The target was a bacterial protein of the polyketide cyclase / dehydrase and lipid transport family. Its site lay between a helix and neighbouring strands, with a largely hydrophobic centre and a rim of polar and charged loops.

Target sequence: MSVISFKCTVQAPIENIWKTLMDEVEHPDAYNNGILGVSILERFHDGVLRSVKVPDADVREKVLYDYENKTVESKLVGHPSLVGVIRKVISPNIEDPQSHILESHIEWETIDDRVDGMIRRNMESFITKGLERVKERAEAIQA

Starting 77-residue minibinder: NKVVLDFEVPSLEDFDSLDEVLAKVREKFQKAVDEVLASGDPDKERNLRILEVSYFFFLYFQYDSVVDMFREKERRQ

Structure prediction before any mutation:
């Protein structure tokens, strides 16, 4: 079990950040340039099961969201050799009430520790870029 | 024995297209698979799964940055 976290400050109302996270749930290809296609396979009250197409693979994810706690959790499902969860959380910025903290928590477990260092070294760039894309779009929404 | 495929995005920037990058990564993956199969290693199945996780990680988590790199090149001309 490996865990890392990254965060950024988003200068936007919480409702605009939430709207952006919901847009990402429906359209992850707008936030990850490597995604070739998206299909929503099933809709729940509080989430979706989606299939995301990348080169040479289809990736299945169960996404659950909780507006009360301001969280969005994406879990990789059905991969034989990797367990992975990305959880985004919006929280107040004590230092600036007009902005918020967007934090991404990433957990993974592989079948072999030999890949752990590779994942850890490369995951930061992916997650921080994703946070920057959410930040940029949320801040662009007019209140 | 190196069974982890680690693709660094900056080292892939010397290619002219996304198709060339994908072809190179596929080639590297296939060569590594062939070496594991030829090795006679009793951990063959586990090593193949390590290669598959490494390849999957590139496709889902790193390819994003490769696409950005080529889109940035196109904008600059």
């Amino acid at each position: 079990m490996s865990v890392i976290s990254f965060k950024c400050t988003v200068q936007a109302p919480i409702e605009n950040i939430w709207k952006t996270l919901m847009d990402e749930v429906e359209h992850p290809d707008a936030y990850n340039n490597g995604i070739l296609g998206v299909s929503i396979l099933e809709r729940f009250h509080d989430g979706v099961l989606r299939s995301v197409k990348v080169p040479d693979a289809d990736v299945r994810e169960k996404v659950l969201y909780d507006y009360e706690n301001k969280t969005v959790e994406s879990k990789l499902v059905g991969h034989p050799s990797l367990v992975g969860v990305i959880r985004k959380v919006i929280s107040p910025n004590i230092e600036d009430p007009q902005s918020h903290i967007l934090e991404s928590h990433i957990e993974w477990e592989t079948i072999d520790d030999r890949v752990d260092g590779m994942i850890r070294r490369n995951m930061e760039s992916f997650i921080t870029k994703g946070l920057e894309r959410v930040k940029e779009r949320a801040e662009a929404i007019q209140a | 024995n190196k069974v982890v495929l680690d693709f660094e995005v900056p080292s892939l920037e010397d290619f002219d297209s996304l198709d060339e990058v994908l072809a190179k990564v596929r080639e590297k993956f296939q060569k590594a698979v062939d070496e594991v199969l030829a090795s006679g290693d009793p951990d063959k199945e586990r090593n193949l799964r390590i290669l598959e996780v490494s390849y999957f990680f590139f496709l889902y988590f790193q390819y994003d940055s490769v696409v950005d790199m080529f889109r940035e090149k196109e904008r600059r001309q």

The structures were computed, so every effect on binding described here is a prediction and not a measurement.

The binder engaged mainly through its third helix, which set F56, F57, Y60 and F61 against the target's strands and helix. Its N-terminal loop and second helix added contacts at the edges. Each design was made from, and compared with, the best one so far, called the reference. All mutations refer to the binder.

Design 1 carried V3→Y, Y55→S and Q62→L, and was predicted to destabilize the complex. Serine lost the hydrogen bond from Y55 to target D56, while leucine still lay against target N122 but could not hydrogen-bond to it. Y3 found no lasting partner. The lost polar contacts were a plausible cause.

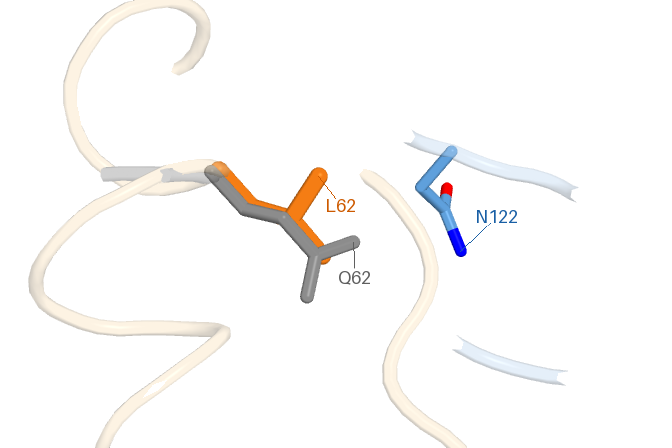
Q62→L beside target N122, with the old side chain gray, the new one orange and target residues blue, as in all close-ups. In every panel, a dashed line is a polar contact in that particular model; the text counts only contacts that most of the models share.

Design 2 combined I50→H, F61→V and V67→Q, which were predicted to be very harmful. Histidine kept target V115 but shifted from D112 to R114. The small valine reached target F126 but no longer M123, and Q67 stayed on target N33. Poorer hydrophobic filling along the target helix may explain the drop.

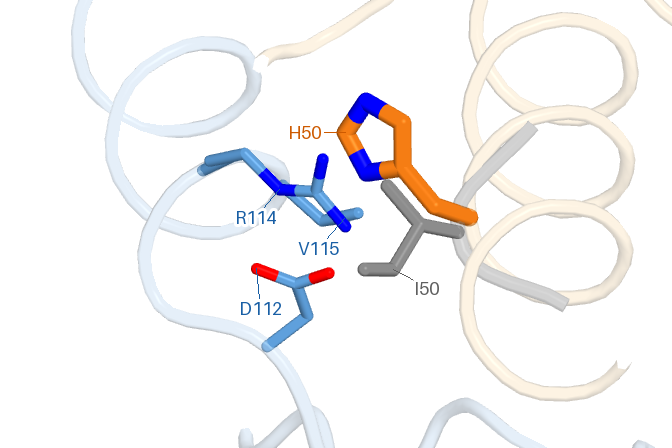
I50→H with target D112, R114 and V115.

In design 3, D6→A, F57→Y and F61→D were predicted to be strongly deleterious. The binder could not be placed reliably, so its new contacts were unknown. The mutations removed the acid that had paired with target R121, and put a hydroxyl and a charge where phenylalanines had covered target M118, I119, M123 and F126. Burying such polar groups is usually costly.

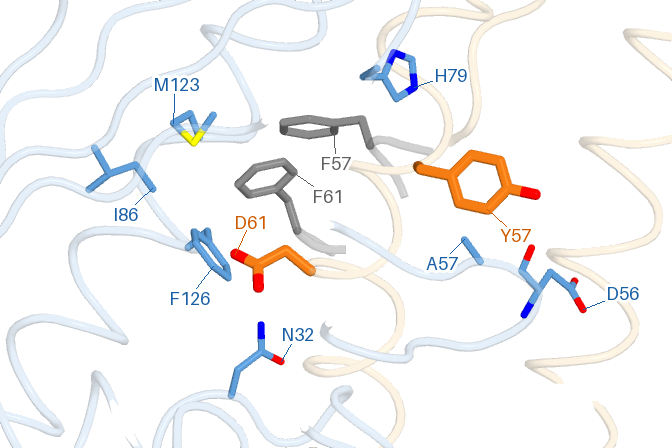
F57→Y and F61→D laid onto the earlier design's pose, with target residues including I86, M123 and F126.

Y63→F and V67→A, in design 4, were predicted to be harmful. F63 still rested on target G34 and P55, and A67 on N33, so the mutated sites explained little. Nearby, binder Y60 lost its backbone hydrogen bond to target N32 and its packing on target E61.

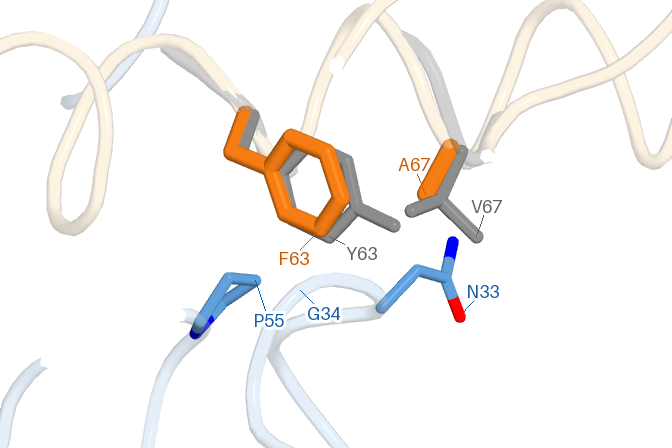
Y63→F and V67→A with target N33, G34 and P55.

Design 5 paired L59→N with D64→G and was predicted to stabilize the complex. Asparagine kept leucine's contact with target P55 and added a hydrogen bond to its backbone. Glycine gave up the aspartate's packing on target N32, hydrogen bond to the N33 backbone and salt bridge with R133. Either the new bond outweighed these losses, or aspartate had been costly to hold against that loop. This design became the reference, carrying both mutations forward.

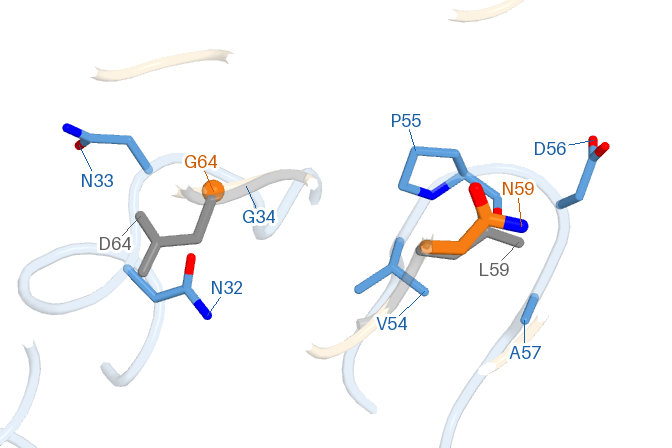
L59→N and D64→G with target N32, N33, G34 and P55.

Design 6, with R26→D, R49→H and F57→M, was predicted to be deleterious. D26 put a negative charge near target D56 in place of a salt bridge. In the reference, R49 hydrogen-bonded to target S81 and the P80 backbone and lay on I111, whereas histidine only packed on S81. Methionine kept target I119 but let go of M118, N122 and M123, suggesting that a broad ring filled this spot better.

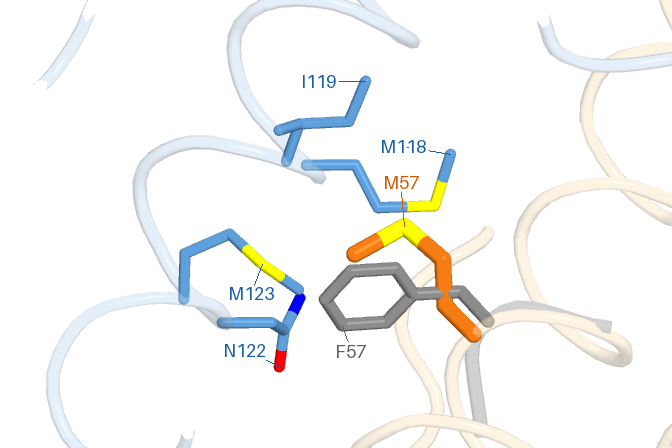
F57→M with target M118, I119, N122 and M123.

For design 7, V4→A, L22→Q and R49→M were predicted to destabilize the complex. Alanine was too short to keep valine's hold on target R114, V115 and M118. Methionine lay along target S81 and I111 without arginine's hydrogen bonds, while Q22 preserved the contact with target P55.

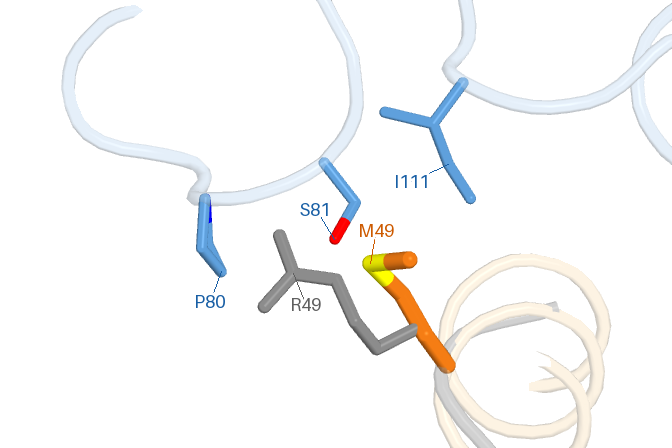
R49→M with target P80, S81 and I111.

Design 8 introduced Y55→F and Y63→R, and the predicted effect was very harmful. Without its hydroxyl, residue 55 lost the hydrogen bond to target D56 and only grazed it. R63 stayed on target P55 but traded ring packing on G34 for a hydrogen bond to its backbone. Binder L22, F56 and R71 also lost packing, hinting at a wider shift.

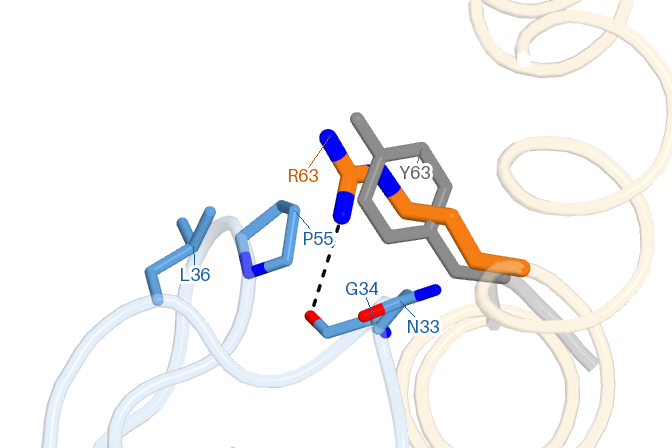
Y63→R with target N33, G34, L36 and P55.

F61→M, G64→D and R71→E made up design 9, which was predicted to be deleterious. Methionine kept the ring's contacts with target M123 and F126, and D64 regained its links to target N32, N33 and R133. Glutamate lost arginine's hydrogen bond and packing at target N33. The restored aspartate contacts were not enough to produce a net gain.

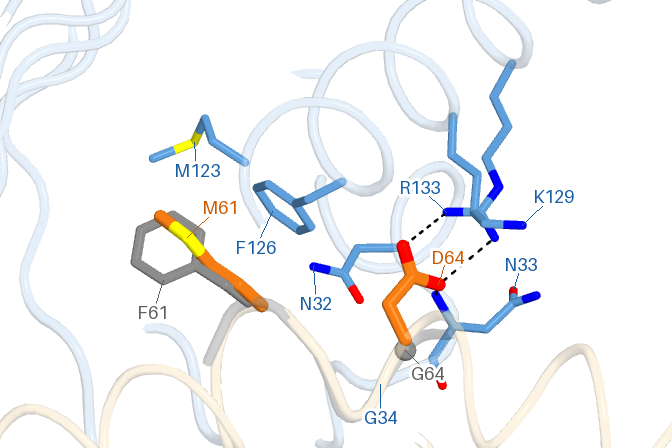
G64→D and F61→M with target N32, N33, M123, F126 and R133.

Design 10 made L22→F and R49→K, and was predicted to be harmful. The larger F22 reached target D56 as well as P55. Lysine kept the positive charge and the contact with target I111, but not the hydrogen bonds to P80 and S81. That loop seemed to need arginine's branched set of donors more than charge alone.

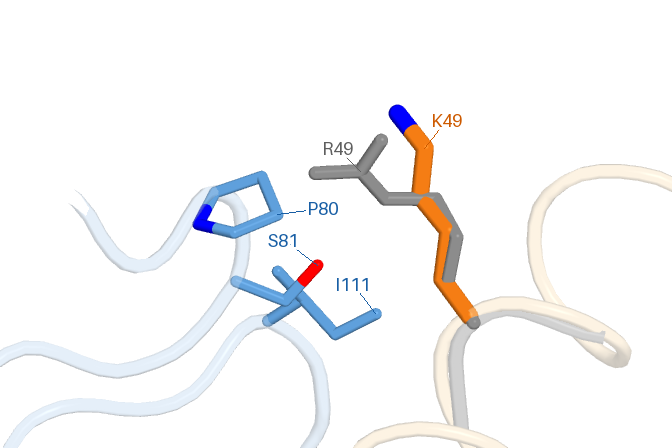
R49→K with target P80, S81 and I111.

In design 11, R26→E and R71→M were predicted to be neutral, and the reference stayed. Glutamate replaced the salt bridge to target D56 with a like-charge approach, and methionine lost the hydrogen bond to target N33, scarcely reaching it. These rim contacts apparently mattered little, perhaps because water competed for them.

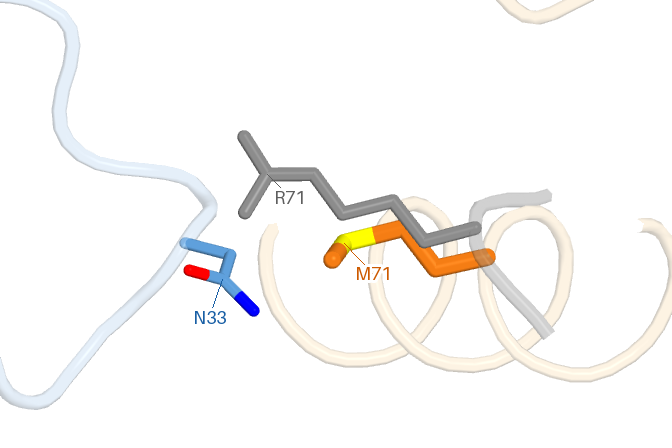
R71→M beside target N33.

Design 12, carrying V3→P and F56→R, was predicted to destabilize the complex. Binder F56 had nestled among target V59, L76, H79 and L82. Arginine abandoned that mostly nonpolar pocket for a hydrogen bond to the backbone of target D56, and binder R49 and Y60 lost hydrogen bonds. Residue 3 had little contact to lose, so the vacated pocket was the likelier cause.

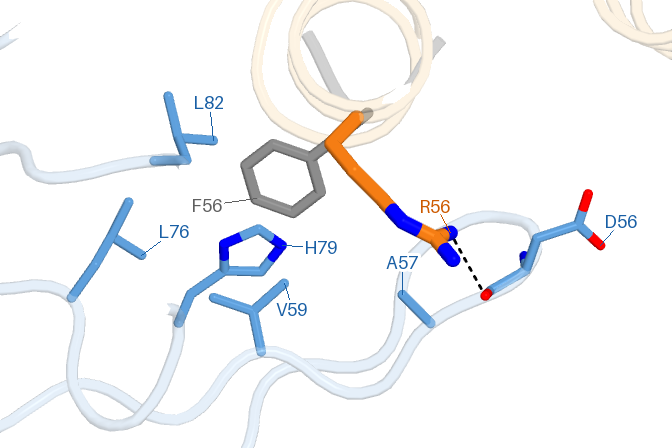
F56→R with target D56, V59, L76, H79 and L82.

Design 13 combined V4→Y, R26→H and F56→Q, and was predicted to strongly destabilize the complex. Glutamine hydrogen-bonded to target H79 but lost the ring's packing, again suggesting that a polar bond could not replace it. Y4 touched target R114 and M118 but missed V115, which binder V53 also left. H26 made no salt bridge with target D56.

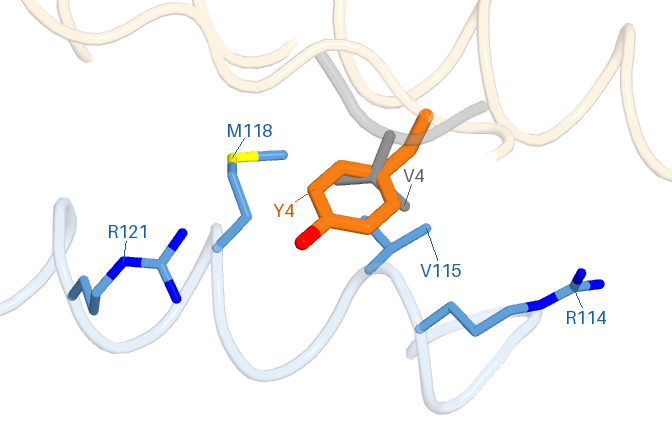
V4→Y with target R114, V115, M118 and R121.

K24→Y, Y55→K and F61→M, in design 14, were predicted to be beneficial. Lysine turned tyrosine's hydrogen bond with target D56 into a salt bridge, a plausible source of the gain, though it was not tested alone. M61 held target F126 but not M123, and binder Y60 regained packing on target E61. Residue 24 made no lasting target contact before or after. This became the reference, with all three mutations retained.

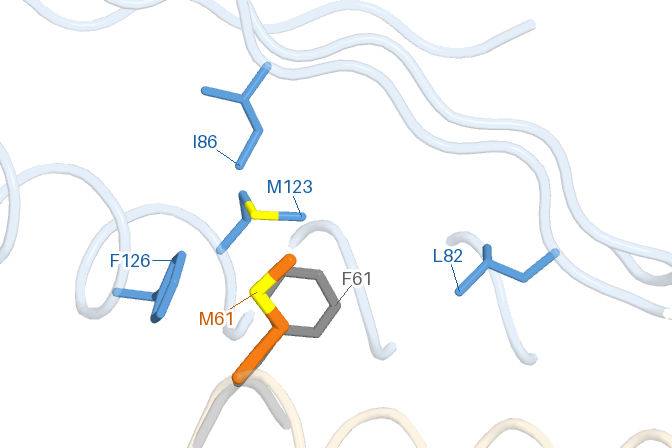
F61→M with target L82, I86, M123 and F126.

Design 15 introduced K2→R and G64→D, which were predicted to be harmful. Residue 2 stayed clear of the target, and aspartate again engaged target N32, N33 and R133. Along the target helix, however, binder V4 slipped off M118, and binder D6 and F57 lost their contacts with N122.

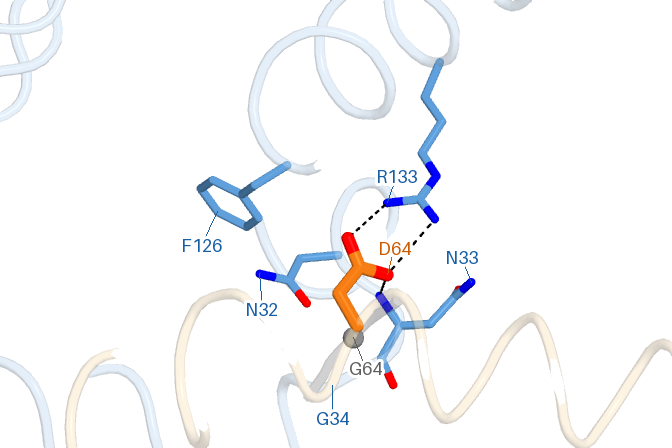
G64→D with target N32, N33, G34 and R133.

With A23→D, N47→D and G64→D, design 16 was predicted to be deleterious. Residue 23 remained out of contact, D47 formed a new salt bridge with target R114, and D64 made its usual contacts. Against these gains, binder R49 lost its hydrogen bonds to target P80 and S81.

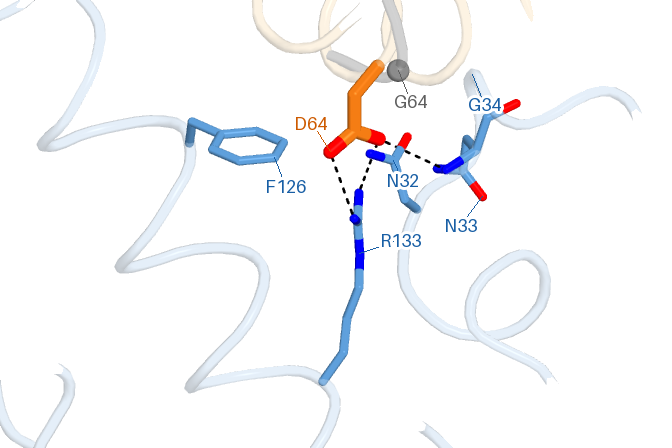
G64→D near target N32, N33, F126 and R133.

Design 17 combined S11→G, N47→D and G64→D, and was predicted to destabilize the complex. The salt bridges to target R114 and R133 reappeared, but binder Y60 lost packing on target V59 and E61, and F57 left target N122. Residue 11 lay outside the interface, though glycine may have weakened the binder's first helix.

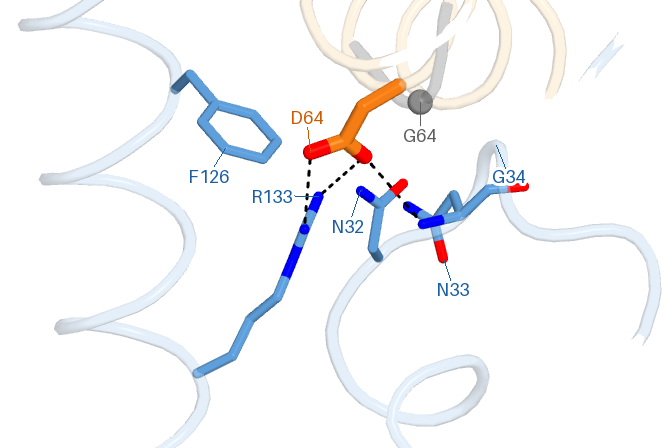
G64→D beside target N32, N33, G34 and R133.

S39→A and G64→D, in design 18, were predicted to be harmful. Neither residue at 39 had a lasting target contact, which pointed toward the aspartate without proving it responsible. D64 again engaged target N32, N33 and R133, while binder Y60 gained a backbone hydrogen bond to N32 but lost packing on target V59 and E61. The cost of stripping water from the carboxylate may have exceeded what its contacts returned.

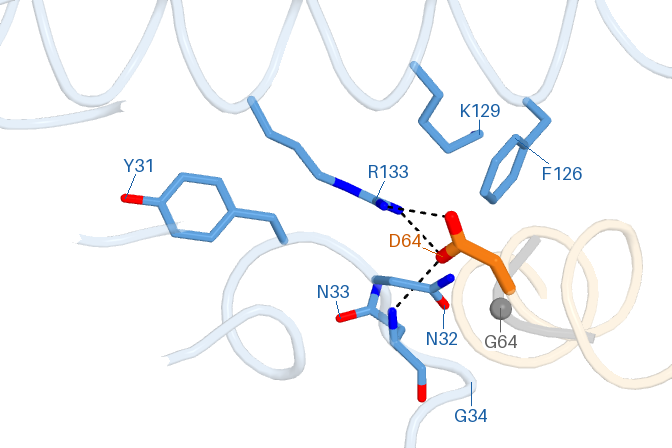
G64→D with target Y31, N32, N33, K129 and R133.

Design 19 carried V4→D, R46→E and Y63→F, and was predicted to be deleterious. Aspartate lost valine's packing on target R114, V115 and M118. Glutamate gave up arginine's hydrogen bond to the target I111 backbone and faced D112 with a like charge instead of a salt bridge. F63 kept its contacts with target G34 and P55, making the other mutations the more obvious suspects.

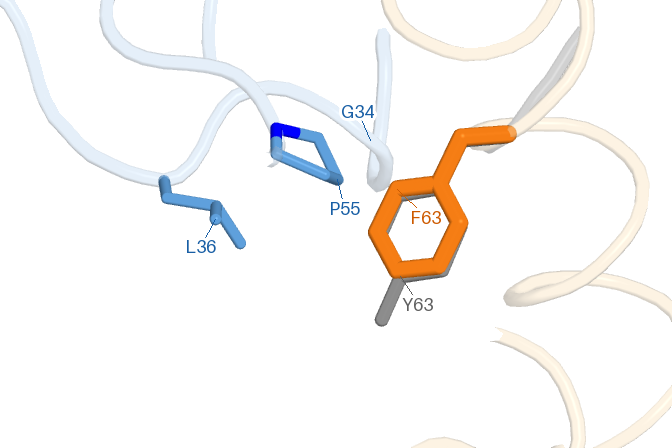
Y63→F with target G34, L36 and P55.

Design 14 was the best overall. It differed from the start by K24→Y, Y55→K, L59→N, F61→M and D64→G, and was predicted to form a more stable complex, with a confidently modelled interface.

Final sequence: NKVVLDFEVPSLEDFDSLDEVLAYVREKFQKAVDEVLASGDPDKERNLRILEVSKFFFNYMQYGSVVDMFREKERRQ

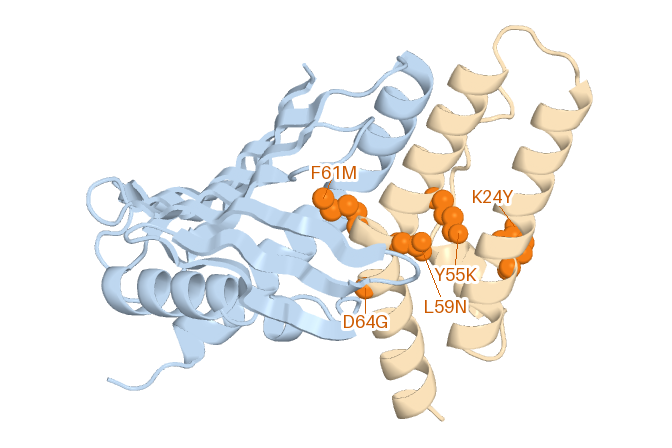
The final complex, with the target pale blue, the binder pale orange and side chains that differ from the start as orange spheres.

Although mutations were only tested in combination, the predictions favored a hydrophobic centre: binder F56 in the pocket of target V59, L76, H79 and L82, F57 on M118 and I119, and phenylalanine or methionine at 61 against F126. Binder V4, I50 and V53 extended this cover over target V115. Binder Y60 on target V59 and E61 was never varied, and every replacement of Y63 came in a poorer design.

Around that centre, the predictions favored well-matched polar partners: binder K55 for target D56, N59 for the P55 backbone, R49 for P80 and S81, R46 for D112, and Q62 for N122. Binder R26 and R71 appeared replaceable. The models argued against polar or charged side chains in the centre, and against aspartate in place of glycine at binder position 64, where an extra salt bridge repeatedly accompanied weaker predicted binding.